Target, an S1 motif domain-containing protein from Actinomycetes: MNPREHPELEAFLSSLEAGRRMSGEVAAIERFGVFVKLDEGPDHPVFPGVGFVTIPELTWRYIDAAGDVVRVGQRVTTEFLQYDTSNMEARLSLRATQPDPFQAFADKSAVGQQMRGQVTKVVPIGVFVRVADGIEGLVHEQDLTSAPLVGDEITVVITEIDRVLRRLRLASGRG

Starting minibinder: DEEVEEFVDFLYDEYGPEVFEEFDLDEESFREFIRELVKEWSLSEAKELFKRIGLDVFRYFLR

All structures and changes in binding described here were predicted by computation, not measured.

## Candidate 1: E45N

E45N, in binder helix 3, produced a large predicted gain and became the baseline. Asparagine still lay against target R31 but gave up glutamate's salt bridge to it. Elsewhere, binder F61 gained contact with target Y62, and binder R63 a backbone hydrogen bond to target R169. The local contacts did not explain the gain, though the binder may have settled better overall.

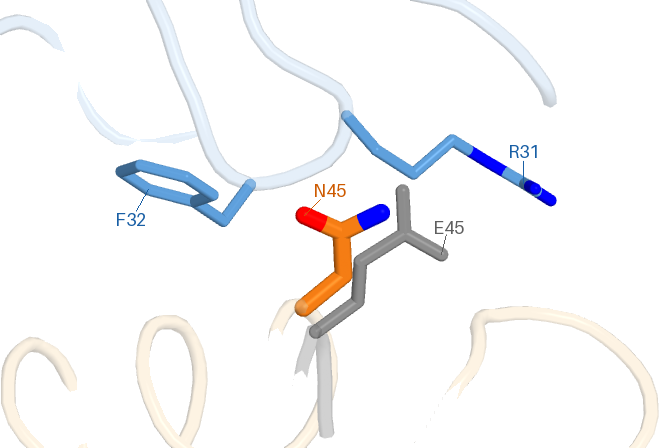
E45N beside target R31 and F32, with the old side chain gray, the new one orange and target residues blue. Throughout, dashed lines are the polar contacts of just the one model drawn; only those that persist from model to model count as bonds in the text.

## Candidate 2: Y60R

Y60R, in helix 4, was predicted to be very harmful. The tyrosine had rested against target I55, P56 and Y62 and hydrogen-bonded to the backbone of I63. With arginine, the binder could not be placed reliably, suggesting that this largely nonpolar patch suited a ring better than a flexible, charged chain.

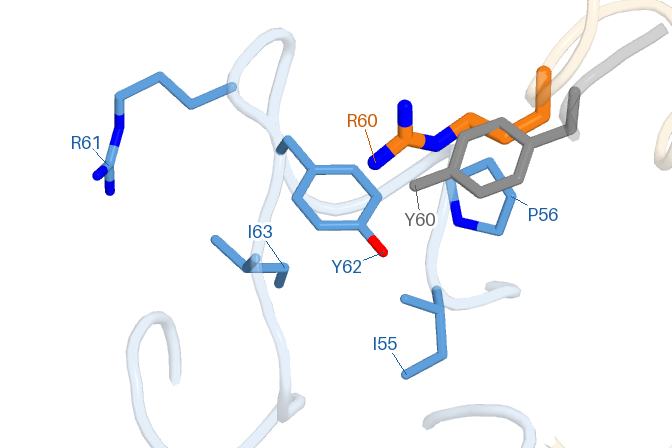
Y60R with target I55, P56, R61, Y62 and I63.

## Candidate 3: E40Q+E48D+R59N+R63A

Predicted affinity fell sharply with E40Q+E48D+R59N+R63A, and the binding mode became uncertain. The binder's terminal R63 had lain against target Y62 and F128 and formed a salt bridge with E136. Alanine lacked both the reach and the charge, a plausible cost, though inseparable from the edits in helices 2 to 4.

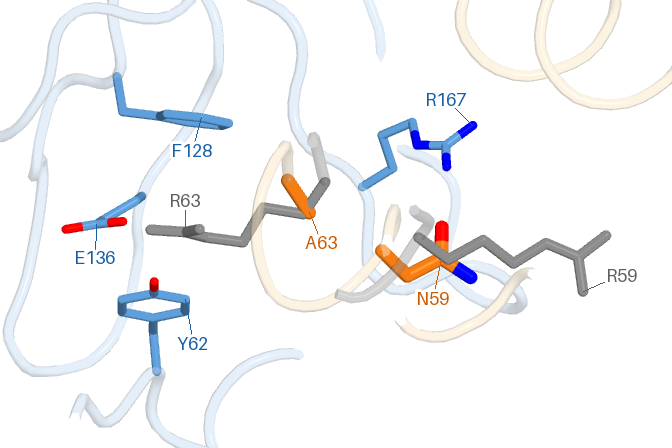
R63A and R59N, laid onto the baseline pose, near target Y62, F128, E136 and R167.

## Candidate 4: E22D+E40L+N45D+E48Q

With E22D+E40L+N45D+E48Q, the modelled interface deteriorated greatly. Shortening binder E22 in helix 1 removed its salt bridge to target R167. Binder L40 kept a backbone hydrogen bond to target R31 but lost the charge pairing, D45 only grazed the target, and Q48 stayed against target F32. The lost salt bridges may have contributed.

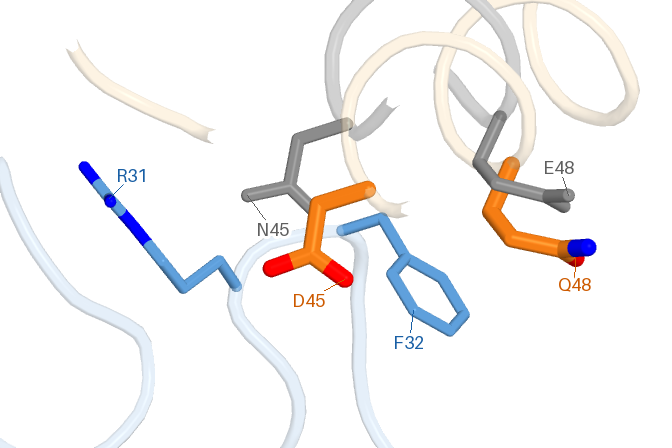
N45D and E48Q beside target R31 and F32.

## Candidate 5: E48M

E48M, in helix 3, underperformed the baseline by a wide margin in silico. Methionine met target F32 as glutamate had, while distant binder R63 lost its contact with target F128 and its backbone hydrogen bond to R169. A greasier neighbor for an aromatic ring looked chemically reasonable, and the local contacts left the loss unexplained.

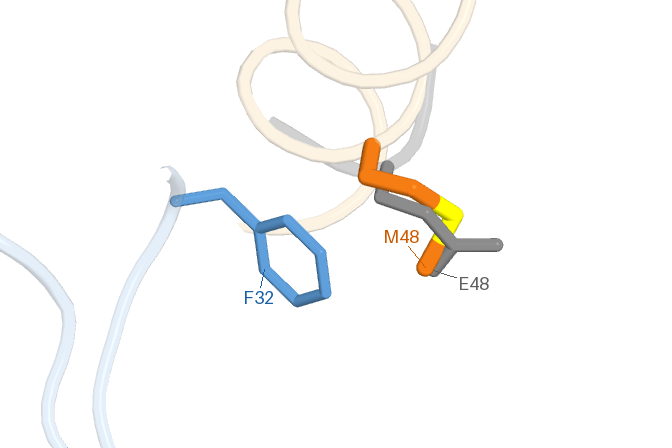
E48M beside target F32.

## Candidate 6: D24E+D26S+N45E+I53M

D24E+D26S+N45E+I53M brought a large predicted loss. The binder shifted, with M53 touching target F32 and P56 where isoleucine had touched T54 and P56. Binder loop residue E24 paired with target R169 but approached the like-charged E160. Binder E22 and E40 lost their salt bridges to target R167 and R31, so the shift apparently cost more than it supplied.

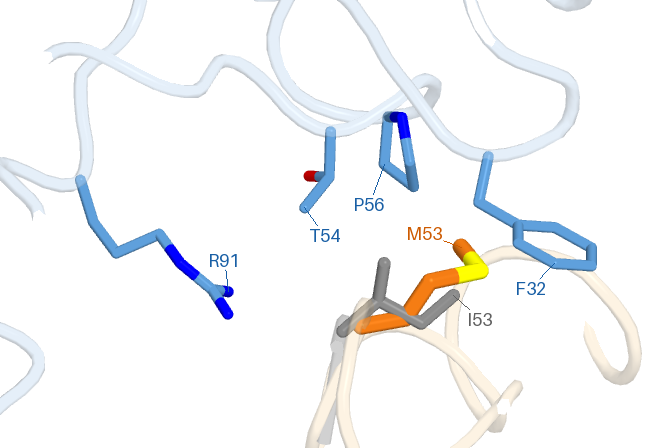
I53M, with the old binder laid onto the new pose, near target F32, T54, P56 and R91.

## Candidate 7: F23Y+E48L+L49I+R52Q

F23Y+E48L+L49I+R52Q was predicted to be strongly harmful, and no dependable complex emerged. Binder E48, L49 and R52 had formed the face of helix 3 against target F32, with R52 also reaching target F52, R91 and the oppositely charged E89. Reshaping that face probably spoiled the fit, but no single edit could be blamed.

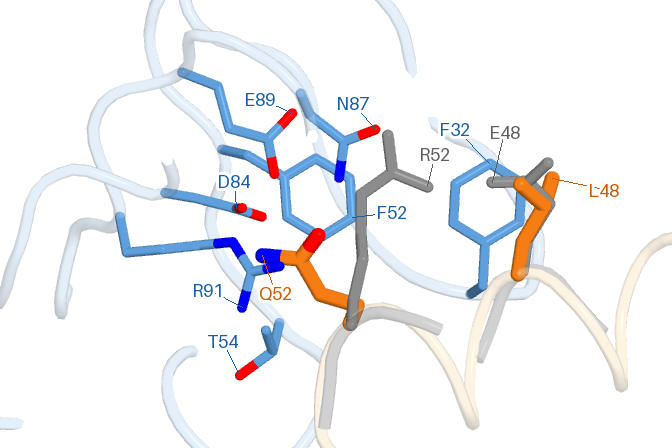
R52Q and E48L, laid onto the baseline pose, near target F32, F52, E89 and R91.

## Candidate 8: D24E+L25M+W41Y+I53Q

Predicted affinity rose with D24E+L25M+W41Y+I53Q, and all four edits joined the baseline. Binder E24 and its neighbor F23 gained backbone hydrogen bonds to target H140, while binder M25 preserved the nonpolar contact with target I125. Binder Y41 kept target R31 but released F32, and binder Q53 stayed against target T54 and P56. Better anchoring of the loop may have helped, although no edit was tested alone.

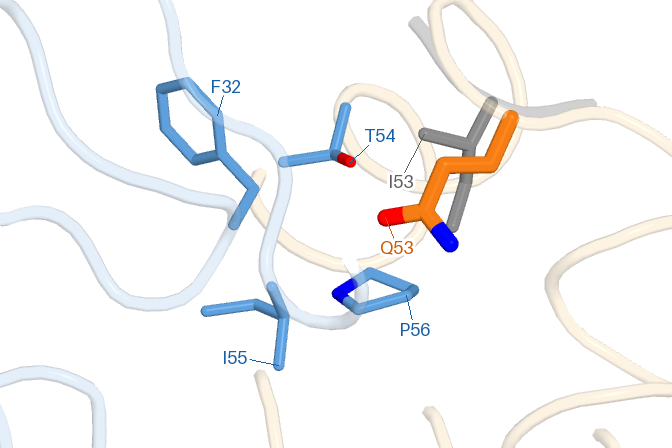
I53Q with target F32, T54, I55 and P56.

## Candidate 9: S29Q+Y41W+N45E+E48M

S29Q+Y41W+N45E+E48M underperformed the new baseline in silico. Binder W41 spread onto target F32, I55 and D64, and binder E45 regained its salt bridge to target R31, but binder R63 lost its backbone hydrogen bond to target R169. The earlier single edits made N45E and E48M the likeliest causes.

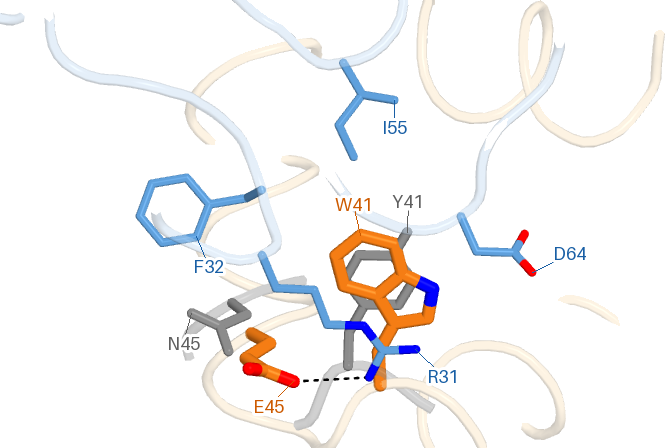
Y41W and N45E with target R31, F32, I55 and D64.

## Candidate 10: F33M+E40L+E48D+R63H

A large predicted loss followed F33M+E40L+E48D+R63H, leaving the binder's position unresolved. Histidine, shorter and mostly neutral, was unlikely to reproduce binder R63's salt bridge to target E136. The accompanying edits also altered binder residues facing target P124, R31 and F32, so the cause remained open.

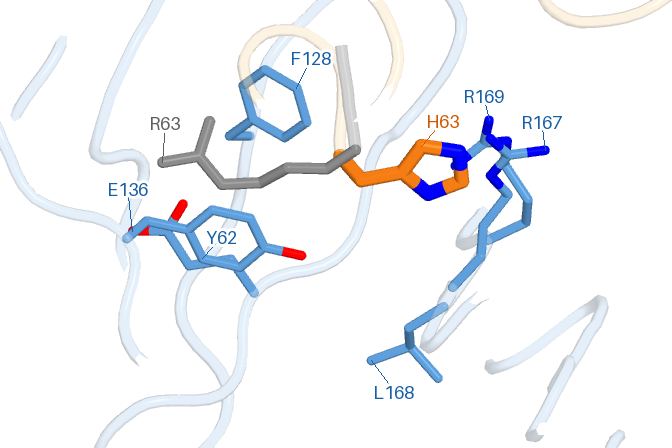
R63H, laid onto the baseline pose, near target Y62, F128, E136, R167 and R169.

## Candidate 11: R63I

R63I, at the binder's C terminus, was predicted to be harmful. Isoleucine retained contact with target Y62 and F128 but lost the salt bridge to E136 and the backbone hydrogen bonds to R167 and R169. Binder E22 and F23 also came away from target R167. Nonpolar contact alone seemed insufficient here.

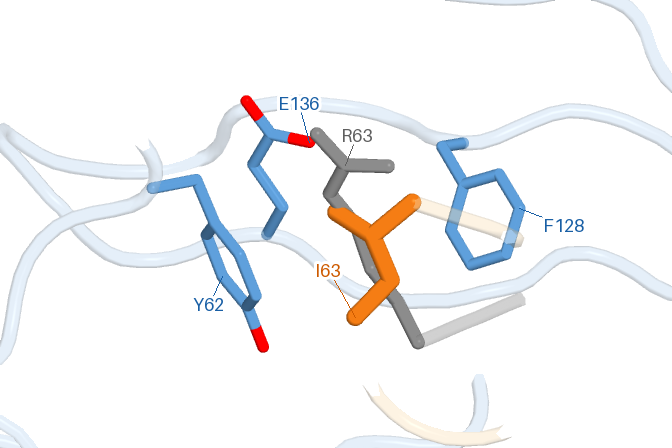
R63I, with the old binder laid onto the new pose, near target Y62, F128 and E136.

## Candidate 12: F23Y+E48D+R59N+Y60E

The modelled interface deteriorated severely with F23Y+E48D+R59N+Y60E. Binder E60 touched only target P56, giving up tyrosine's contacts with I55, Y62 and I63, and binder R63 lost its salt bridge to target E136. R59N removed a positive charge near target R167, but any relief was apparently outweighed. The result fitted a need for the binder's Y60 ring.

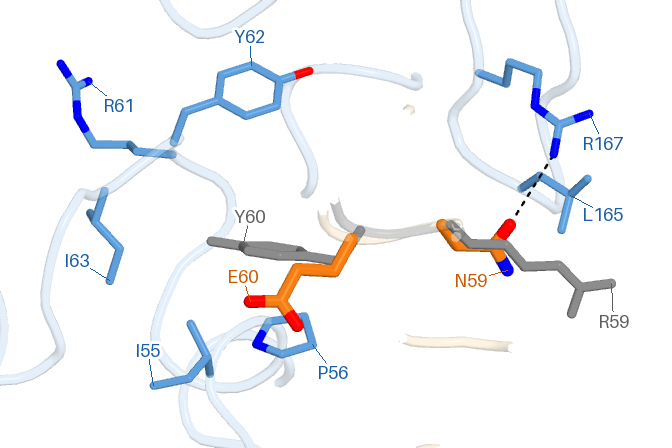
Y60E and R59N with target I55, P56, Y62, I63, L165 and R167.

## Candidate 13: E24P+E48V+L49F+R52W

With E24P+E48V+L49F+R52W, predicted affinity fell steeply, and no trustworthy placement remained. Proline may have distorted the binder loop beside target H140, while the bulky rings in helix 3 may have crowded target F32. Tryptophan also lacked the charge that had paired with target E89.

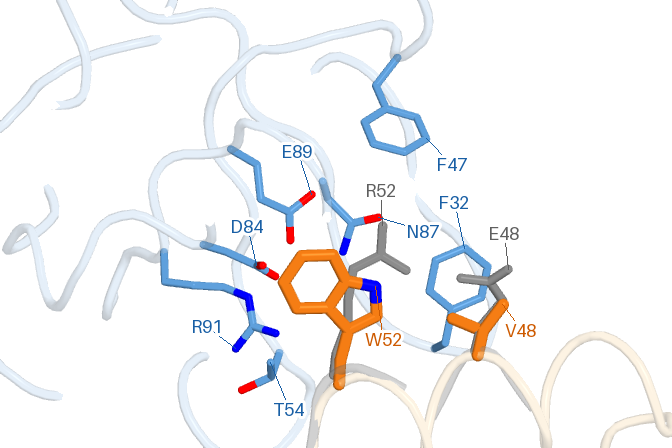
R52W and E48V, laid onto the baseline pose, near target F32, F47, E89 and R91.

## Candidate 14: E48F+L49F+R52L+R63L

E48F+L49F+R52L+R63L greatly underperformed in silico and gave no reliable binding mode. The leucines removed the binder charges that had paired with target E89 and E136, and the phenylalanines added bulk at positions facing target F32. A more hydrophobic surface seemed a poor match for this mixture of aromatic and charged residues.

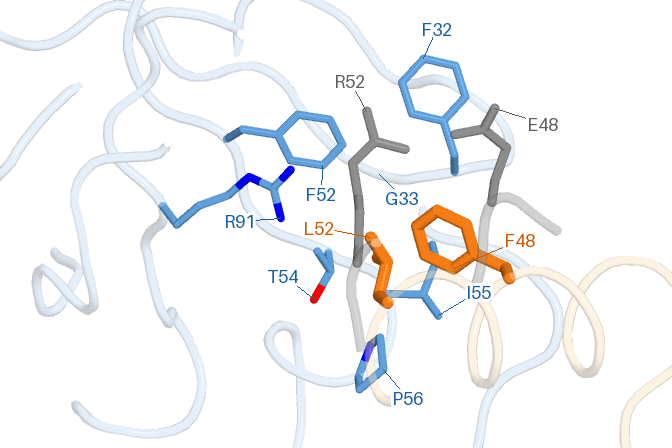
R52L and E48F with target F32, F52, T54, P56 and R91.

## Candidate 15: R52Y

R52Y, in helix 3, was predicted to be harmless but offered no clear gain, so the baseline kept arginine. Tyrosine preserved contact with target F32 and F52 and the backbone hydrogen bond to R91, reached N87, and replaced the E89 salt bridge with a hydrogen bond. A long side chain with a hydrogen-bond donor at its tip apparently sufficed without a charge.

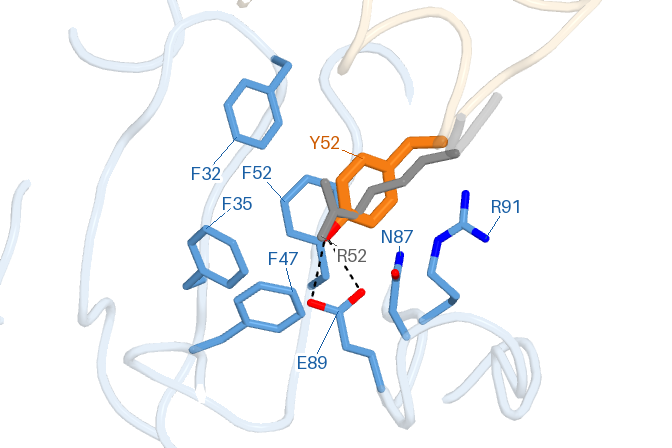
R52Y with target F32, F52, N87, E89 and R91.

## Candidate 16: S29Q

S29Q, in helix 2, left predicted affinity essentially unchanged and was not carried forward. Serine had only brushed target P124 and I125. Glutamine settled against both and hydrogen-bonded to target E141 and the P124 backbone. The cost of ordering and desolvating a flexible polar side chain may have offset these additions.

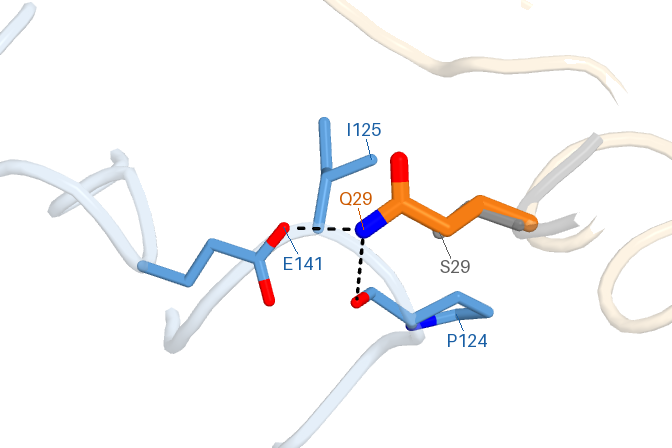
S29Q with target P124, I125 and E141.

## The final design and the target's preferences

Candidate 8 was the best overall, carrying D24E+L25M+W41Y+E45N+I53Q. It far outperformed the starting design in silico, with a confidently modelled interface.

Final sequence: DEEVEEFVDFLYDEYGPEVFEEFEMDEESFREFIRELVKEYSLSNAKELFKRQGLDVFRYFLR

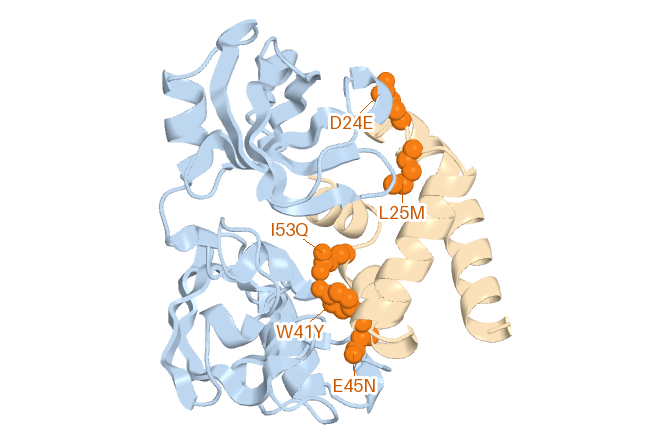
The final complex, with the target pale blue, the binder pale orange and side chains that differ from the start as orange spheres.

The predictions most clearly favored binder Y60, with its ring against target I55, P56 and Y62, and binder R63, which combined contact with target Y62 and F128 with a charge opposite E136. Binder position 52 accepted arginine or tyrosine, each spanning target F32 and F52 and offering a polar tip to E89. Asparagine was preferred to glutamate at binder position 45, beside target R31, and glutamate to methionine at position 48, beside target F32.

Evidence from combined edits more tentatively favored binder E22 opposite target R167, and the binder's E24 and M25 loop against target H140 and I125. The predictions disfavored charged replacements for binder Y60, neutral replacements for R63, and wholesale hydrophobic remodelling of helix 3. Additional contacts or salt bridges alone did not reliably raise predicted affinity.